Replacements in a helical minibinder against a DUF3303 domain protein

The target was a DUF3303 domain-containing protein from unclassified Nitrospirota, with this sequence, possibly a single domain: MSYLIETPHNEAECLRALDEQLAKGTEVLNNFYYGCKTGDHTGYAIVDVESEGQAKKLVPDFLLDKSIITEVSRFTPEMIRSFHQKAA

The starting design was a 93-residue minibinder: SEEVEELRLLPEAIQAAIELMAQPDSPEAERDIVALIVYITSELEGPDDKEALIQAVIPFRKAWAKDAASRRRLRQRYRDLRDAVVARLEAAQ

Three of its helices met the target. Helix 1 lay against target P77, I80 and H84. Helix 2 covered target F75 and F83, with salt bridges from binder D32 to target K86 and binder E43 to target R74. Helix 3 rested on the strands carrying target L4, Y44 and I46. All structures and effects described here were computed, not measured in experiments. Each step was made on, and compared with, the best design so far, called the incumbent. Replacements always name binder residues.

Step 1, L36→M/Y39→G, was predicted to stabilize the complex. In helix 2, methionine kept the leucine's packing on target F75 and F83, while glycine gave up the tyrosine's packing on target R74 and F75. Binder A13, I40 and E43 now reached F75, so removing the ring may have let the helices close around it, although neither replacement was tested alone. This became the incumbent.

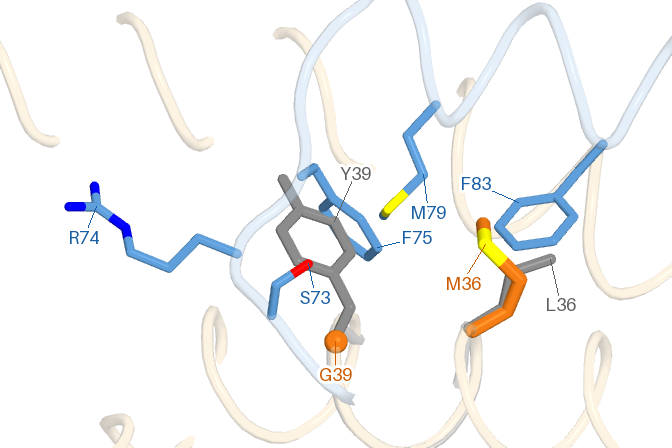
L36→M/Y39→G near target R74, F75 and F83, with old side chains gray, new ones orange and target residues blue. In every panel, a dashed line is a polar contact in that particular model; a bond that most other predictions lack is treated as absent in the text.

Step 2, E19→Q/R61→Y, was predicted to weaken binding greatly. Binder E19 in helix 1 had hydrogen-bonded to target H84, and binder R61 in helix 3 had formed a salt bridge with target E6. Either charge may have mattered, but the variant could not be placed reliably, so its contacts were unknown. It was dropped.

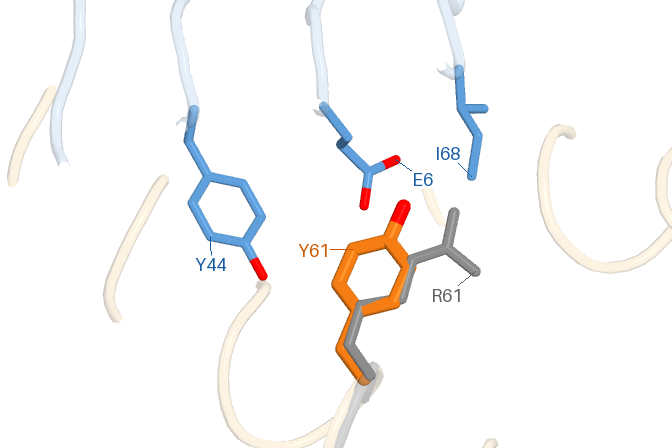
R61→Y near target E6, Y44 and I68, with the variant laid onto the earlier design's pose.

Step 3, L9→I/Q23→N, left predicted binding about the same. In helix 1, isoleucine kept target I80 and traded P77 for F75. In the following loop, asparagine still touched target A87 and added a hydrogen bond to its backbone. These conservative replacements were not kept.

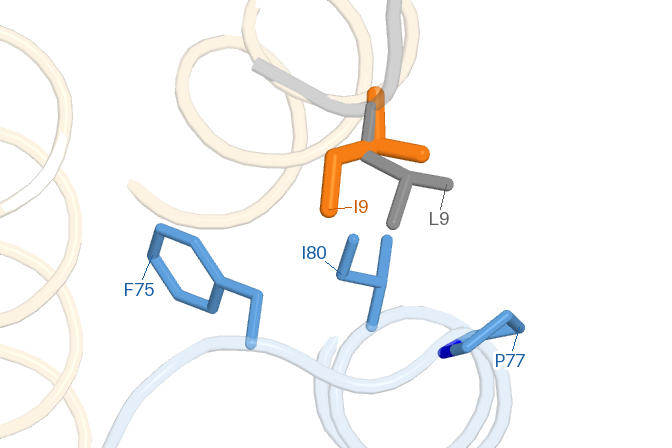
L9→I beside target F75, P77 and I80.

With step 4, E6→R/A35→V/M36→L/S42→G, the modelled interaction got stronger. In helix 2, valine packed on target F83, which alanine had only grazed, plausibly filling a gap. The restored leucine held target F75 and F83, and position 42 stayed out of contact. In helix 1, arginine replaced a salt bridge to target R74 with a close approach of like charges, but packed on R74 and hydrogen-bonded to the F75 backbone. All four were carried forward, their separate shares unknown.

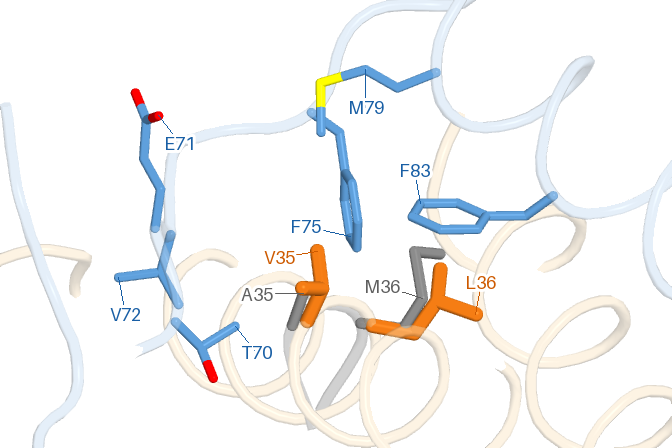
A35→V/M36→L among target T70, V72, F75 and F83.

Step 5, A13→T/L36→F, was predicted to destabilize the complex. Phenylalanine still touched target F75 and F83, but threonine lost alanine's contact with target I80. The start of helix 1 gained contacts while binder Q15, A16 and E19 left target H84, suggesting that the added bulk tilted the helix. The incumbent stood.

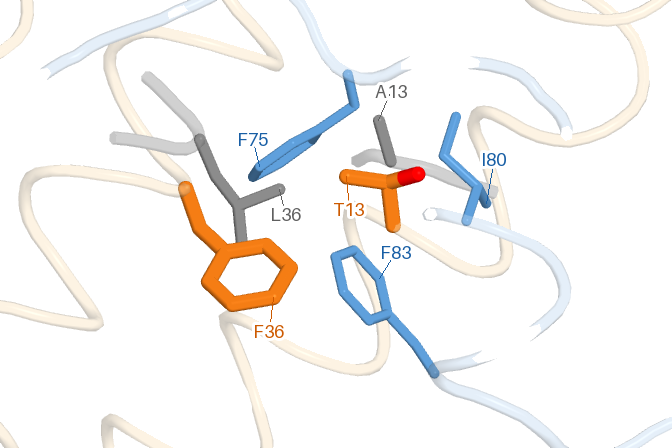
A13→T/L36→F against target F75, I80 and F83.

The variant of step 6, L9→K/E12→D/E51→H/I54→R, was predicted to bind far more weakly. Binder I54 in helix 3 had packed on target Y33, Y44, A45 and I46, whereas arginine only hydrogen-bonded to Y33. That lost hydrophobic cover was a likely cost. Histidine made no lasting contact, and aspartate kept the backbone hydrogen bond to target H84. Lysine bonded to the target F75 backbone, while binder R6 lost that bond. The set was discarded.

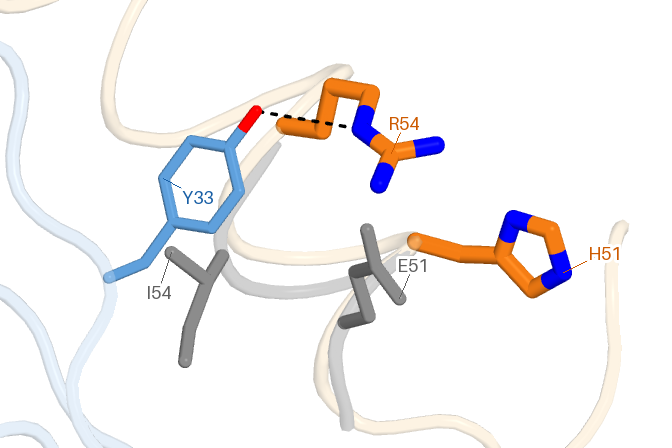
E51→H/I54→R near target Y33, with the old binder laid onto the new pose.

Step 7, R6→Q/L10→M/L36→P/E43→Q, was predicted to destabilize the complex severely. Q6 hydrogen-bonded to target R74 instead of the F75 backbone, Q43 lost the salt bridge to R74, and M10 had no stable contact. Proline still touched target F75 and F83, but it cannot donate a backbone hydrogen bond and may have distorted helix 2. Binder E12 and Q15 also left target H84. Nothing was kept.

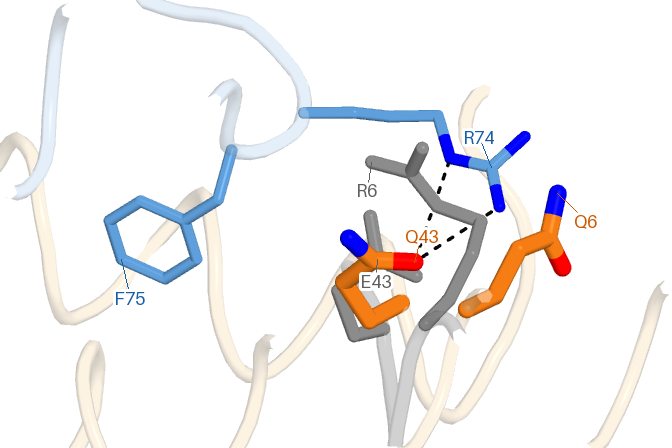
R6→Q/E43→Q beside target R74 and F75.

Step 8, E12→D/Q23→L, was predicted to strengthen binding. The shorter acid kept the backbone hydrogen bond to target H84. Leucine gave up glutamine's hydrogen bond to the target A87 backbone and only brushed K86 and A87, so the contacts did not explain the gain. This became the incumbent.

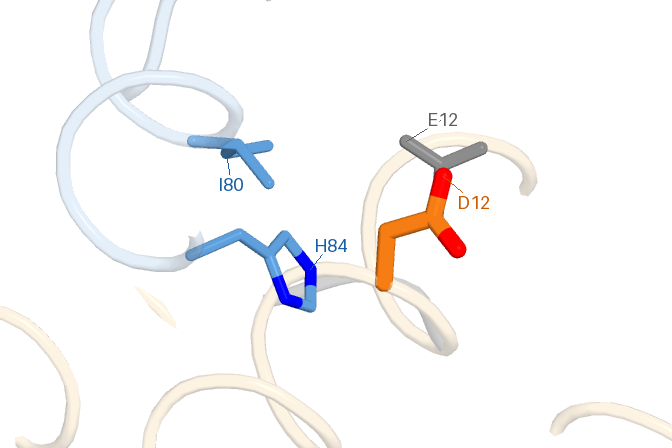
E12→D near target I80 and H84.

In step 9, R6→K/L9→F/D12→F/K50→L, the modelled interaction got much weaker. F12 added packing on target I80, R81 and H84, but F9 lost I80 and K6 lost the bond to the target F75 backbone. In helix 3, leucine still packed on target I46 but could reproduce neither lysine's hydrogen bond to that backbone nor its salt bridge to target D48. The new packing apparently did not offset these losses, and the incumbent remained.

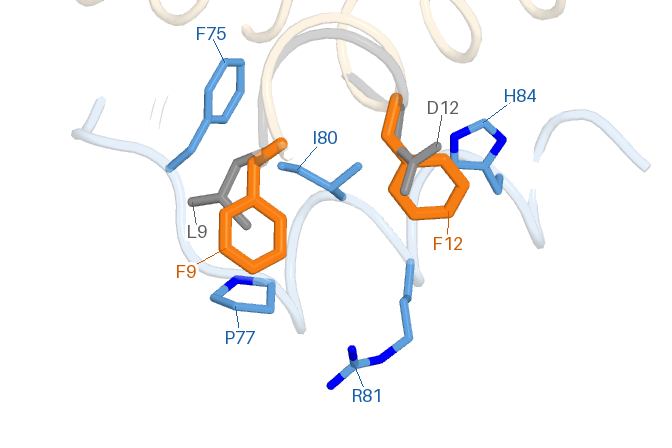
L9→F/D12→F near target P77, I80, R81 and H84.

Step 10, R6→Q/A13→S/L23→M/V38→I, was predicted to weaken binding. Q6 kept the bond to the target F75 backbone, S13 still met F75 and I80, I38 stayed on target V72, and M23 packed on target K86 and A87. A hydroxyl between two hydrophobic side chains may have been costly, as with threonine at 13, but the contacts singled out no cause. The variant was dropped.

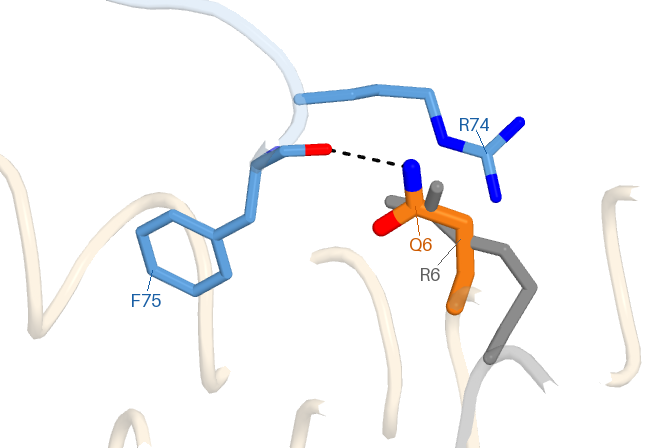
R6→Q beside target R74 and F75.

After step 11, D32→M/I40→T/E43→Y/K50→R, the design was predicted to bind more weakly. Arginine preserved all of lysine's contacts, so the cost probably lay in helix 2. There the salt bridges from positions 32 and 43 to target K86 and R74 vanished, and threonine nearly lost target F75. Tyrosine packed on F75 and binder E28 picked up K86, evidently without compensating. The incumbent was retained.

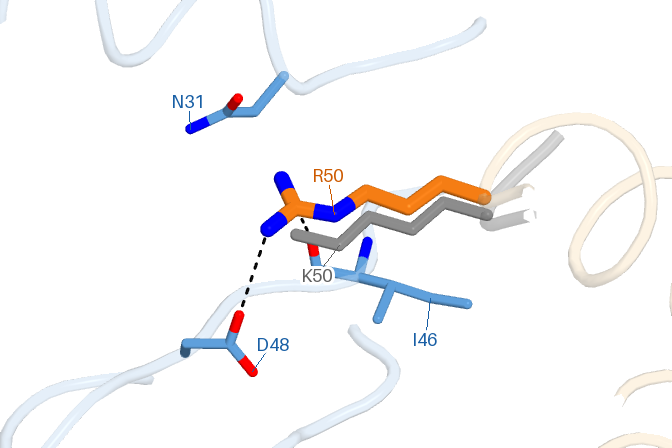
K50→R near target N31, I46 and D48.

Step 12, L23→I/V35→L, was predicted to destabilize the complex. Isoleucine packed on target A87, and leucine reached target T70 and V72 as well as F83. More contact did not help, perhaps because leucine crowded the space that valine fitted. Neither was kept.

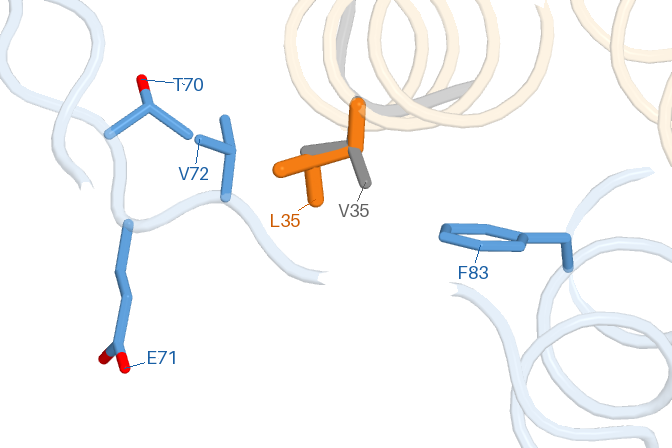
V35→L among target T70, V72 and F83.

Step 13, I58→R/R79→A, made no clear difference to predicted binding. In helix 3, arginine stayed on target Y44 and added a salt bridge to target D40, while binder K50 lost its bridge to target D48, possibly an even trade. Position 79 in helix 4 was away from the interface. The incumbent stood.

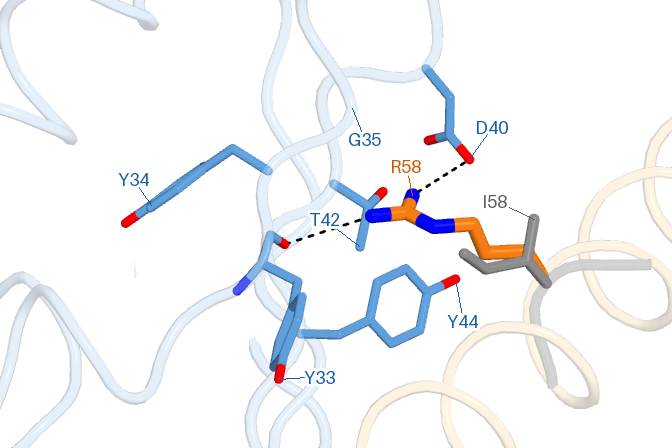
I58→R near target D40 and Y44.

Step 14, V35→Q/G39→Y, was predicted to weaken binding sharply. Glutamine left target F83 for T70, F75 and the E71 backbone. Tyrosine regained target R74 and F75, but binder R6 and A13 lost F75. This mirrored step 1 and again suggested that a ring at 39 kept helix 1 off F75, though the glutamine may have shared the cost. Both were discarded.

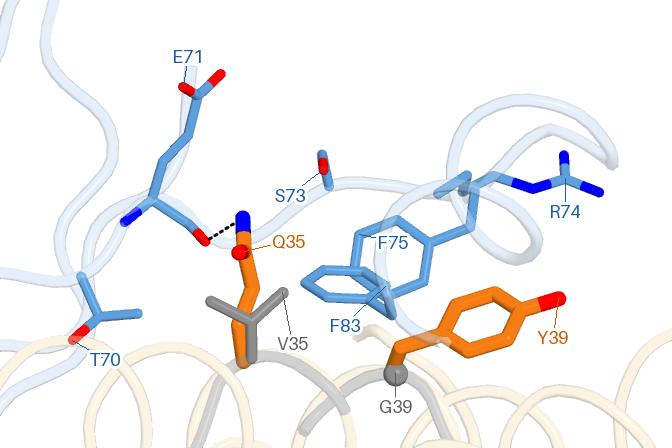
V35→Q/G39→Y near target T70, E71, R74, F75 and F83.

With step 15, I18→V/I58→R, the modelled interaction was essentially unchanged. Position 18 in helix 1 did not engage the target, and arginine again gained target D40 as binder K50 lost target D48. The pair was not adopted.

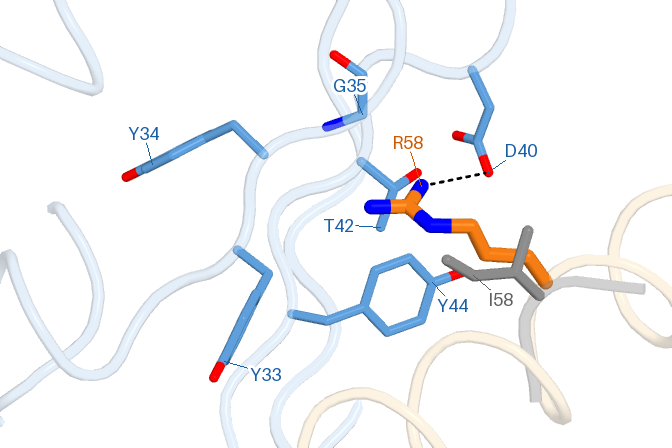
I58→R beside target D40, T42 and Y44.

Step 16, I58→R/D67→G, was predicted to bind about as tightly as the incumbent, which stayed. Loop position 67 made no contact, and the same exchange of salt bridges recurred. With three different partners outside the interface, I58→R thus appeared neutral.

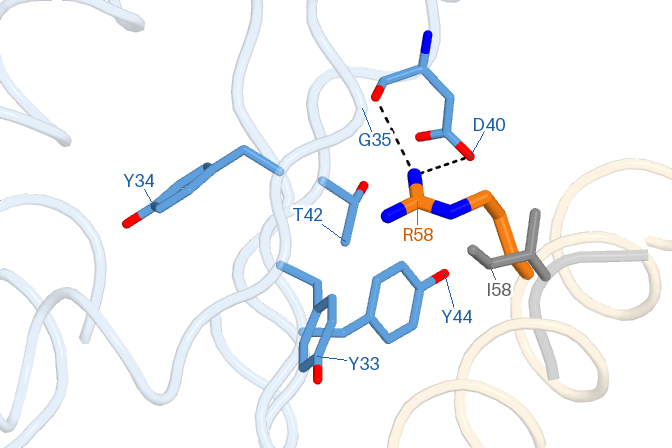
I58→R with target Y33, D40 and Y44.

Step 17, A16→T/I54→F, was predicted to weaken binding. Phenylalanine kept all of isoleucine's partners and added target L4. Threonine hydrogen-bonded to target H84, but binder D12, Q15 and E19 all lost that histidine, suggesting that one new bond had displaced a better arrangement. The variant was dropped.

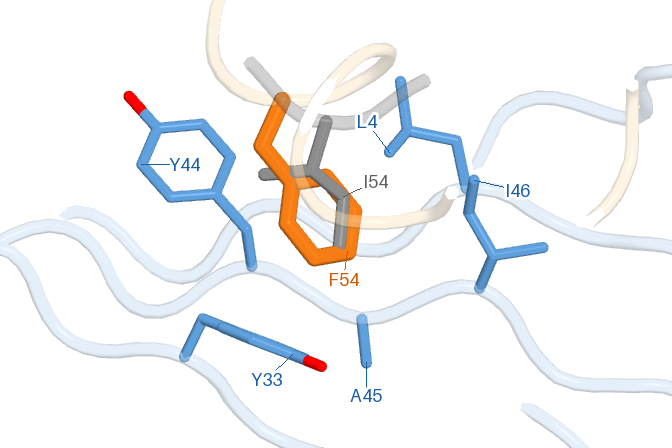
A16→T's companion replacement, I54→F, against target L4, Y33, Y44 and I46.

The best design was therefore that of step 8, carrying E6→R/E12→D/Q23→L/A35→V/Y39→G/S42→G. It had a confidently modelled interface and was predicted to bind far more tightly than the start: SEEVERLRLLPDAIQAAIELMALPDSPEAERDIVVLIVGITGELEGPDDKEALIQAVIPFRKAWAKDAASRRRLRQRYRDLRDAVVARLEAAQ

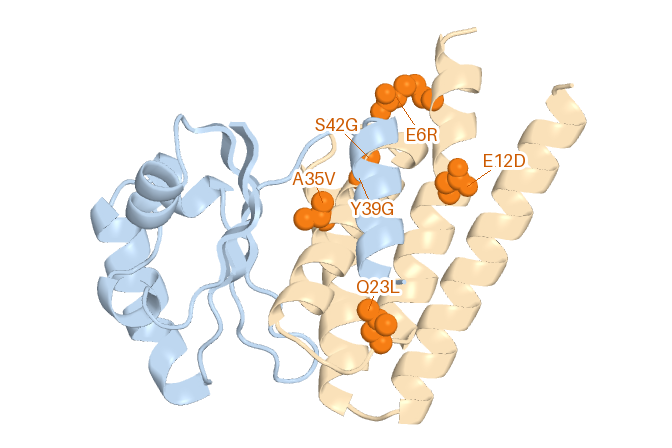
The final complex, with the target pale blue, the binder pale orange and side chains that differ from the start as orange spheres.

Although replacements were always tested in groups, the predictions favored close hydrophobic packing around target F75, I80 and F83. That meant alanine at binder 13 and 16, valine at 35, leucine or methionine at 36, aliphatic residues at 9 and 40, and glycine at 39. On the strands, they favored a hydrophobic residue such as isoleucine at binder 54, while 58 tolerated arginine.

Around this core, the best design held target H84 with binder D12, Q15 and E19, and the F75 backbone with binder R6. It paired binder acids at 32 and 43 with target K86 and R74, and binder bases at 50 and 61 with target D48 and E6. The predictions disfavored variants that removed those charges, put hydroxyls at 13 or 16, enlarged 35 or 39, placed a ring or proline at 36, or charged 54. Extra contacts were often outweighed when the existing hold on target F75 or H84 was lost.